The target was a metallopeptidase family protein from the Terrabacteria group, possibly a single domain of it.

Target sequence: MIRISRERFERLVWEAVDELPEAIRSRISNLEIEVKAYPSEDDLEYAGVEDPLDLYGLYRGIPLTERTTHYDLVTPDLITIYQRAHEMDCNSLEELREEVRRTVRHEIAHHFGIGDDRLDELGAY

Starting nanobody sequence: EVQLVESGGGLVQPGRSLTLSCAASGFTYDYGYSGWYRQAPGKQRELVAAIIDDKTKDIDSVRGRFTISRDNAKNSIYLQMNSLRPEDTALYYCARRAYGEGPGIIKLYWGQGTQVTVSS

Modelled complex:
Amino acid sequence: MIRISRERFERLVWEAVDELPEAIRSRISNLEIEVKAYPSEDDLEYAGVEDPLDLYGLYRGIPLTERTTHYDLVTPDLITIYQRAHEMDCNSLEELREEVRRTVRHEIAHHFGIGDDRLDELGAY
Amino acid sequence: EVQLVESGGGLVQPGRSLTLSCAASGFTYDYGYSGWYRQAPGKQRELVAAIIDDKTKDIDSVRGRFTISRDNAKNSIYLQMNSLRPEDTALYYCARRAYGEGPGIIKLYWGQGTQVTVSS
């Protein structure tokens, strides 16, 4: 287990977003990304999770491939990254960075409405 | 449906070895996070060893004694436990973090656990 400040963890999350190719980052639309130490009770209920340390990431929203012409009138999509679950599984900052990167990329794939493999293909541009 | 089934637990004497197995079904094992966790009575569940893609890790208290491995053909992971000590007594779980084509929820899936008791 490793523990870092909320601020350092948030930097790992934003570094993971910044590492995305420009072609991918420029297509992100109406999306918010937040960090929480633990899931709220509402988060746990939504995800069907009993132990707060079992939940690593959560996507809420309508993927880009499923949006209608009136989508811009709705609340942004939300990705939530849970700090303590990641820290429990990691023994170094380097491991933590890699695991946060995996979580962020997976949740971004849901924003695009595609699988992880296809997101990687788009990243080759 | 994701299912994980542990086996290989039991009662052993201090200094002996034991191999735990975890067979998975309901997904095709490939790269991703899988691990062995343990929980002793009155303690928090703790990671013991993990395999992430091609890399392995363990915790300091078991360093050099426990080895995780993976057999993709059998869709299984293993924990080789050597030089067992009474403090290794715990319920051992395998777990998999779901990455991939899920609904945007990343969580651990757990087996039922297999008891390891180290006692003279």

All structures and binding effects described here were predicted by computation, and none was measured in a laboratory.

The first candidate carried E101R, I105A and L108Y, all in the binder's third binding loop, CDR3 (residues are numbered sequentially along each chain). Due to these mutations, the predicted interaction was undermined. They reversed a charge, shortened a hydrophobic side chain and added an aromatic ring. Neither this candidate nor the starting nanobody could be placed reliably on the target, so contacts offered no explanation, and the starting sequence remained the working design.

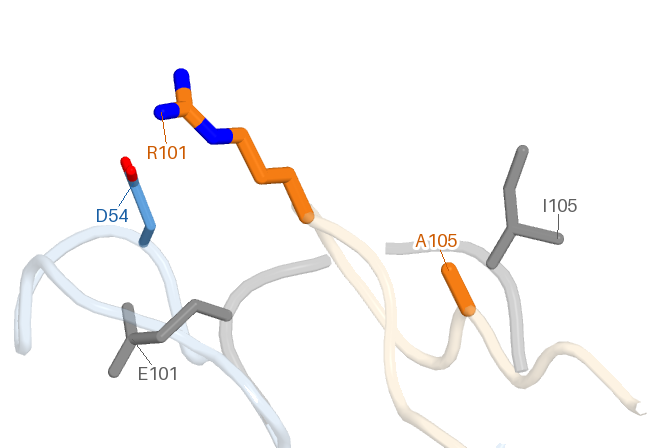
Binder mutations I105A and E101R with target D54, showing old side chains in gray, new ones in orange and target residues in blue. These views use one predicted model apiece and draw its polar contacts as dashes; some don't hold up in repeat predictions, and the text doesn't count them.

The interaction between the target and the candidate with K57S in CDR2 and I106N and L108Y in CDR3 was predicted to suffer. Its placement was also uncertain. L108Y had now appeared twice, but never alone, so it could not be singled out as the cause.

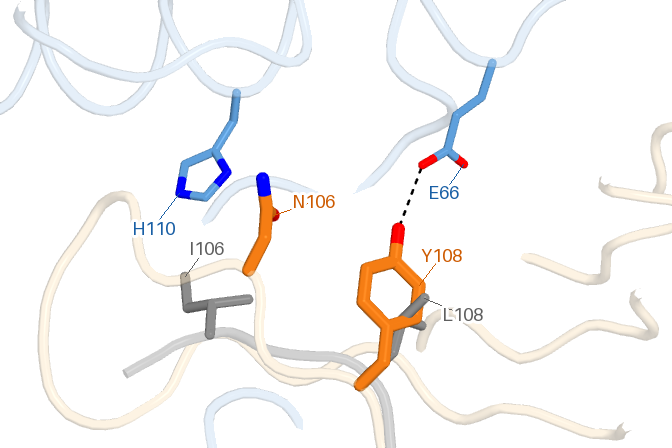
Binder mutations I106N and L108Y, with target E66 and H110.

Against the working design, the combination of D53K in CDR2 with R97L and G104S in CDR3 was computed to be weaker. One charge was reversed, another removed and a flexible glycine replaced, with no dependable structure to show which mattered.

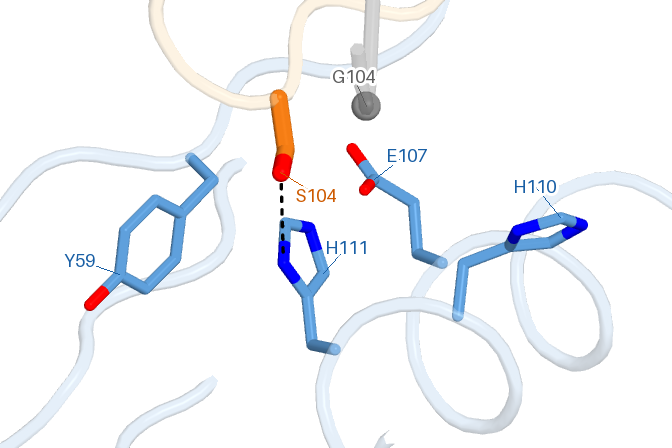
Binder mutation G104S, with target Y59, E107, H110 and H111.

R97Q alone weakened predicted binding to the target. Glutamine kept this CDR3 position polar while removing its positive charge, but the binding arrangement remained unresolved.

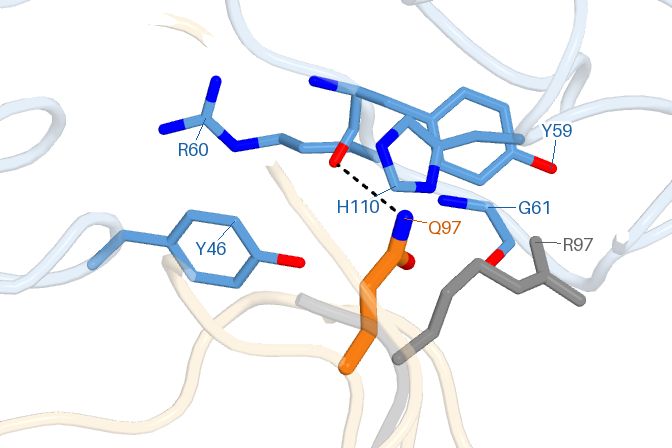
Binder mutation R97Q, with target Y46, Y59, R60, G61 and H110.

The binder was next modified through R97V, and its predicted affinity fell. A short, branched hydrophobic side chain thus also failed to stand in for arginine, again without reliable contacts to say why.

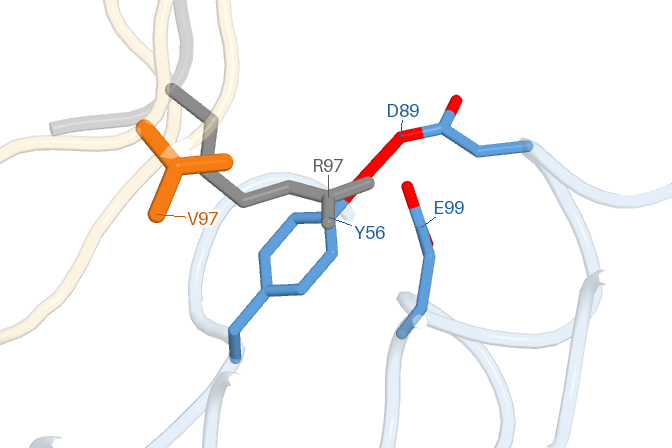
Binder mutation R97V, with target Y56, D89 and E99.

One mutation in each binding loop, Y33H, K57N and E101Y, together weakened modelled binding. The candidate had a smaller ring in CDR1 and two fewer charged side chains, and where it sat on the target was unclear.

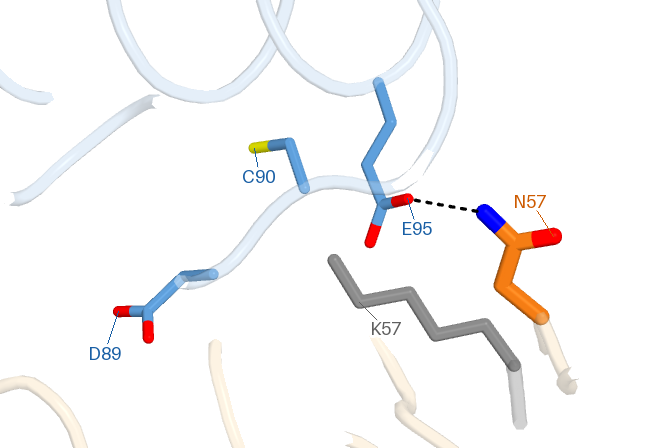
Binder mutation K57N, with target D89, C90 and E95.

Due to G104S, now tried alone, the computed interaction was undermined. Glycine allows backbone shapes that serine adopts less easily, so CDR3 may have needed that freedom, although no trustworthy structure supported the idea.

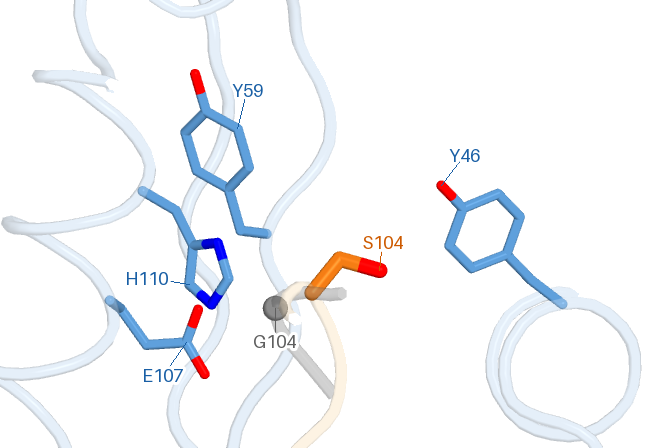
Binder mutation G104S, with target Y46, Y59, E107 and H110.

The interaction between the target and the Y99T candidate was expected to suffer. Threonine preserved a hydroxyl at this CDR3 position but gave up the aromatic ring. With the placement still unsettled, the loss could not be traced to a contact.

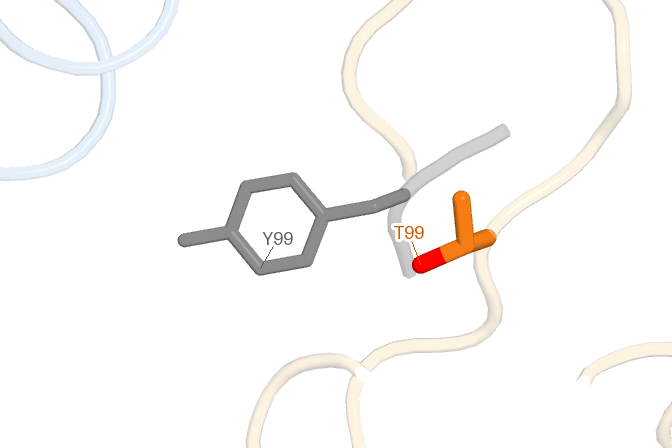
Binder mutation Y99T, with no target residue near enough to be drawn.

Compared with the working design, L108R in CDR3 was predicted to bind far more strongly. For the first time, the binder had a well-defined position on the target. The new R108 formed salt bridges with target D54 and D89, hydrogen-bonded to target Y56 and the backbone of target L53, and rested against D54 and Y56. Its own backbone also paired with that of D54.

Leucine's side chain can form neither salt bridges nor hydrogen bonds, whereas arginine ends in a broad, positive group that donates hydrogen bonds in several directions. That probably let it anchor the loop at this acidic patch. L108R was carried forward into the working design.

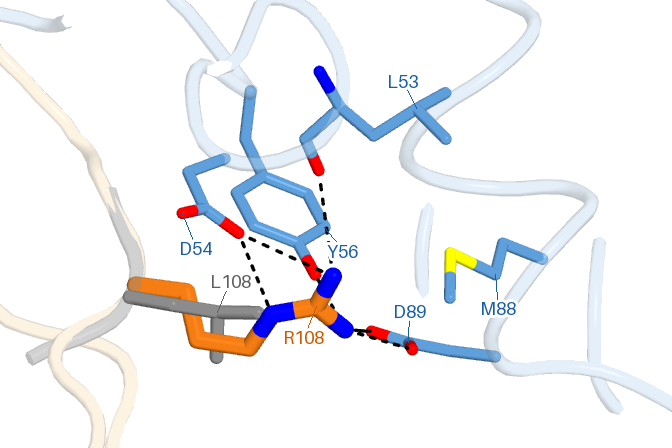
Binder mutation L108R, with target L53, D54, Y56, M88 and D89.

This binder was then modified through R97L, and its computed affinity fell. Binder R97 had lain against target Y56 and formed salt bridges with target D89 and E99. Leucine kept the Y56 contact but lost the bridges. Elsewhere, binder Y33 lost contact with target E99, and binder Y99 with target H110. This acidic surface appeared to favor a second positive charge over packing alone, and R97 stayed.

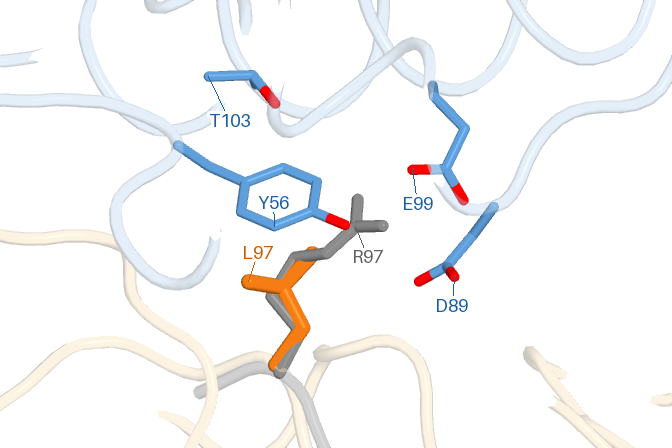
Binder mutation R97L, with target Y56, D89, E99 and T103.

Three isoleucine replacements, I52L in CDR2 with I105V and I106Y in CDR3, strengthened predicted binding. Binder L52 still lay against target R102, and V105 against target A47 and L58. Binder Y106 preserved the backbone hydrogen bonds to target Y56 and G57 and the packing against Y56 and T103, while trading contact with target E107 for packing against G57.

Nearby, binder Y99 gained a hydrogen bond to target E107, but binder Y33 lost contact with target D89 and E99, and R108 lost its bond to the target L53 backbone. The tyrosine may have fitted the surface better, though no mutation was isolated and none could take the credit. All three entered the working design.

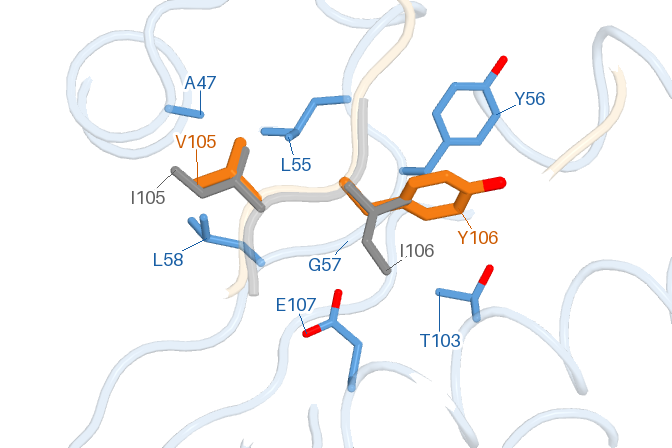
Binder mutations I106Y and I105V, with target residues including A47, Y56, G57, L58 and T103.

The interaction between the target and the candidate bearing Y31W, L52S and Y106P was predicted to suffer badly. Before the change, binder Y31 in CDR1 had touched target H106 and D116 and made a backbone hydrogen bond to target R102. Binder L52 had also met R102, and Y106 had paired with the target strand at Y56 and G57. Afterward, the binder could no longer be placed reliably.

Proline lacks the backbone NH used in strand pairing, which made Y106P a plausible cause. The bulkier W31 and smaller S52 could also have contributed, and the whole set was discarded.

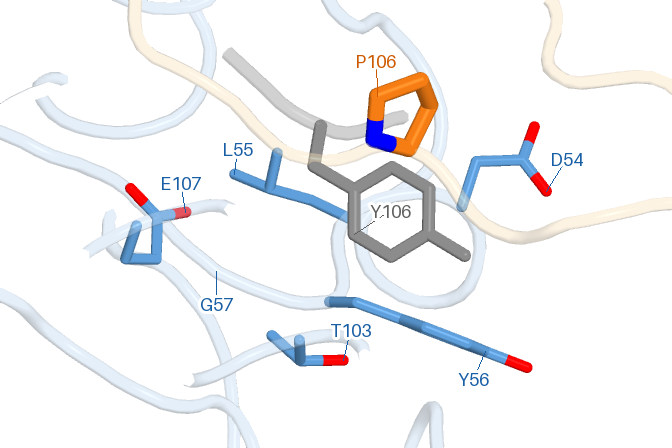
Binder mutation Y106P, with target residues including Y56, G57, T103 and E107.

Due to K107R in CDR3, the modelled interaction was reinforced. Lysine had hydrogen-bonded to the backbones of target A47 and G48 and touched target V49 and L55, whereas arginine kept only the G48 bond and the V49 contact. Its neighbors gained, however: binder Y106 reached target H106, and R108 recovered its bond to the target L53 backbone. The salt bridge from binder D53 to target R102 disappeared, as did the bond from binder Y99 to target E107.

These mixed changes did not clearly explain the gain, though arginine may have seated the surrounding loop better. K107R joined the working design.

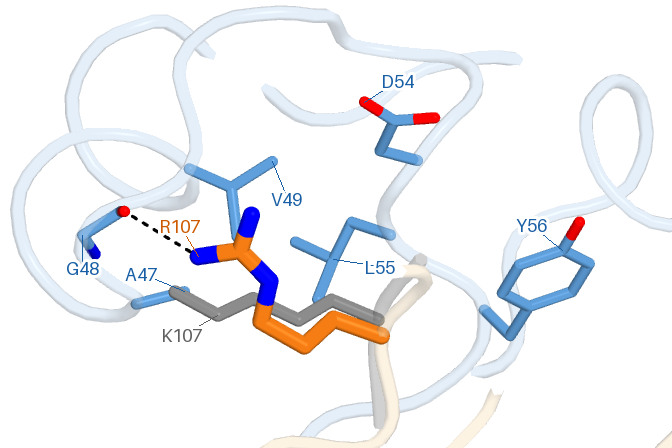
Binder mutation K107R, with target residues including A47, G48, V49 and L55.

The target's interaction with the R107S candidate was computed to suffer greatly. Serine touched target L55 but lost both the G48 hydrogen bond and the V49 contact, and the return of the bridge between binder D53 and target R102 did not compensate. Lysine and arginine had both reached the target loop at G48, suggesting that this position needed length, positive charge or both. R107 was retained.

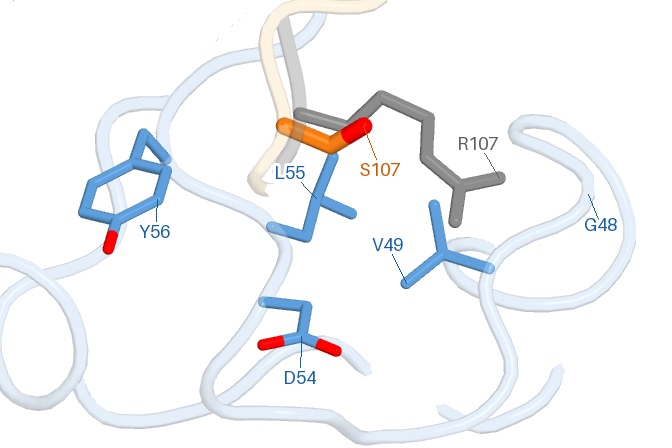
Binder mutation R107S, with target G48, V49, D54, L55 and Y56.

Set against the working design, Y106Q was predicted to be weaker. Glutamine maintained the backbone pairing with target Y56 and G57, but packed only against target T103, where tyrosine had also covered Y56, G57 and H106. Polar contacts appeared elsewhere, from binder Y31, D53 and R97 to target D116, R102 and T103, respectively. The ring's broad surface was apparently worth more than these additions, and Y106 stayed.

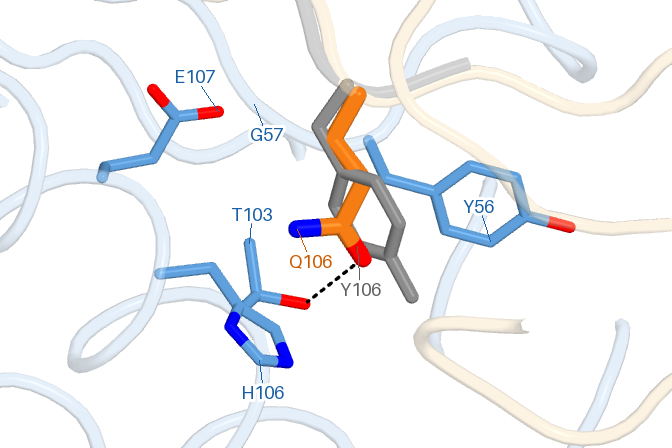
Binder mutation Y106Q, with target Y56, G57, T103, H106 and E107.

L52W in CDR2 weakened computed binding to the target. Leucine had rested against target R102, while the larger tryptophan only grazed R102 and E98. Binder D53 regained its bridge to R102 and binder R108 gained packing against target Y56, without rescuing the candidate. The rigid ring probably fitted this helix surface less well than a compact aliphatic side chain, so L52 was kept.

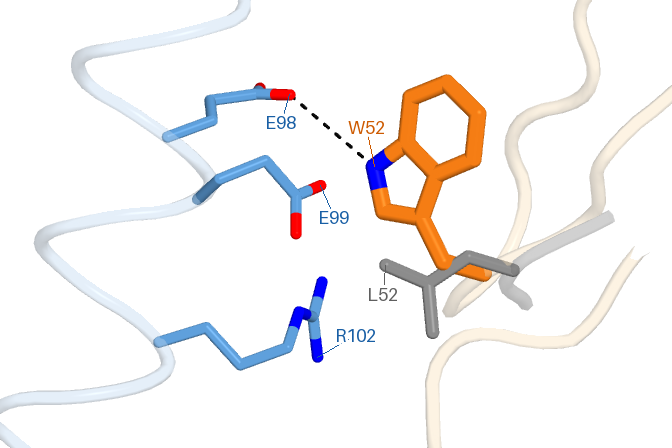
Binder mutation L52W, with target E98, E99 and R102.

The binder was modified through R108N, and its predicted affinity fell sharply. Asparagine kept the backbone pairing with target D54, and it touched and hydrogen-bonded to both D54 and Y56. Being short and neutral, however, it lost the salt bridges to target D54 and D89 and the bond to the L53 backbone. Binder V105 also lost contact with target L58. Hydrogen bonding alone seemed unable to replace arginine's charge and reach, and the mutation was dropped.

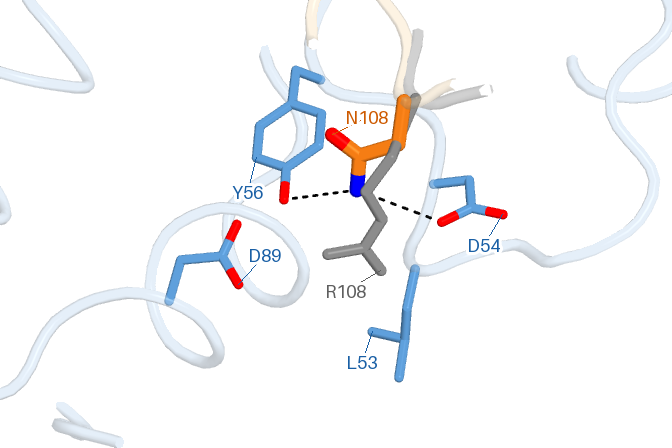
Binder mutation R108N, with target L53, D54, Y56 and D89.

The best design overall carried I52L, I105V, I106Y, K107R and L108R. It was predicted to bind far better than the starting nanobody, and its interface was modelled with confidence.

Final sequence: EVQLVESGGGLVQPGRSLTLSCAASGFTYDYGYSGWYRQAPGKQRELVAAILDDKTKDIDSVRGRFTISRDNAKNSIYLQMNSLRPEDTALYYCARRAYGEGPGVYRRYWGQGTQVTVSS

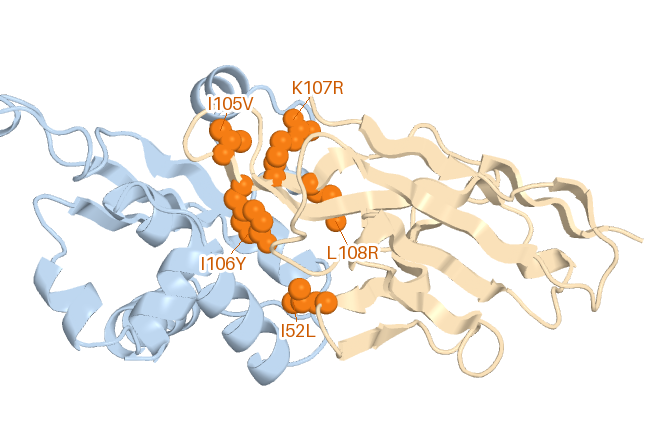
The whole final complex, with the target in pale blue, the binder in pale orange and the side chains that differ from the start as orange spheres.

Above all, the predictions favored a CDR3 that paired its backbone with the target strand from Y56 to Y59 and placed long, positive side chains around it. Arginine suited binder position 108, bridging target D54 and D89, as well as position 107, reaching the target G48 backbone, and position 97, meeting target Y56 and E99. The models also favored an aromatic ring at binder position 106, and were compatible with compact aliphatic residues at 105, against target A47 and L58, and at 52, against target R102.

Unchanged residues completed the predicted interface. Binder K55 and K57 formed salt bridges with target E98 and E95, respectively, binder Y31 and Y99 lay against target H106, and binder G104 paired with the backbone of target Y59. From the binder's framework, Y37 hydrogen-bonded to target D89 and W110 to target D54.

The predictions disfavored neutral replacements at binder position 97, short neutral side chains at 107 and 108, loss of the ring at 106 and a bulky ring at 52. Less certainly, because it was never tried alone, they also argued against proline in the stretch that paired with the target's strand.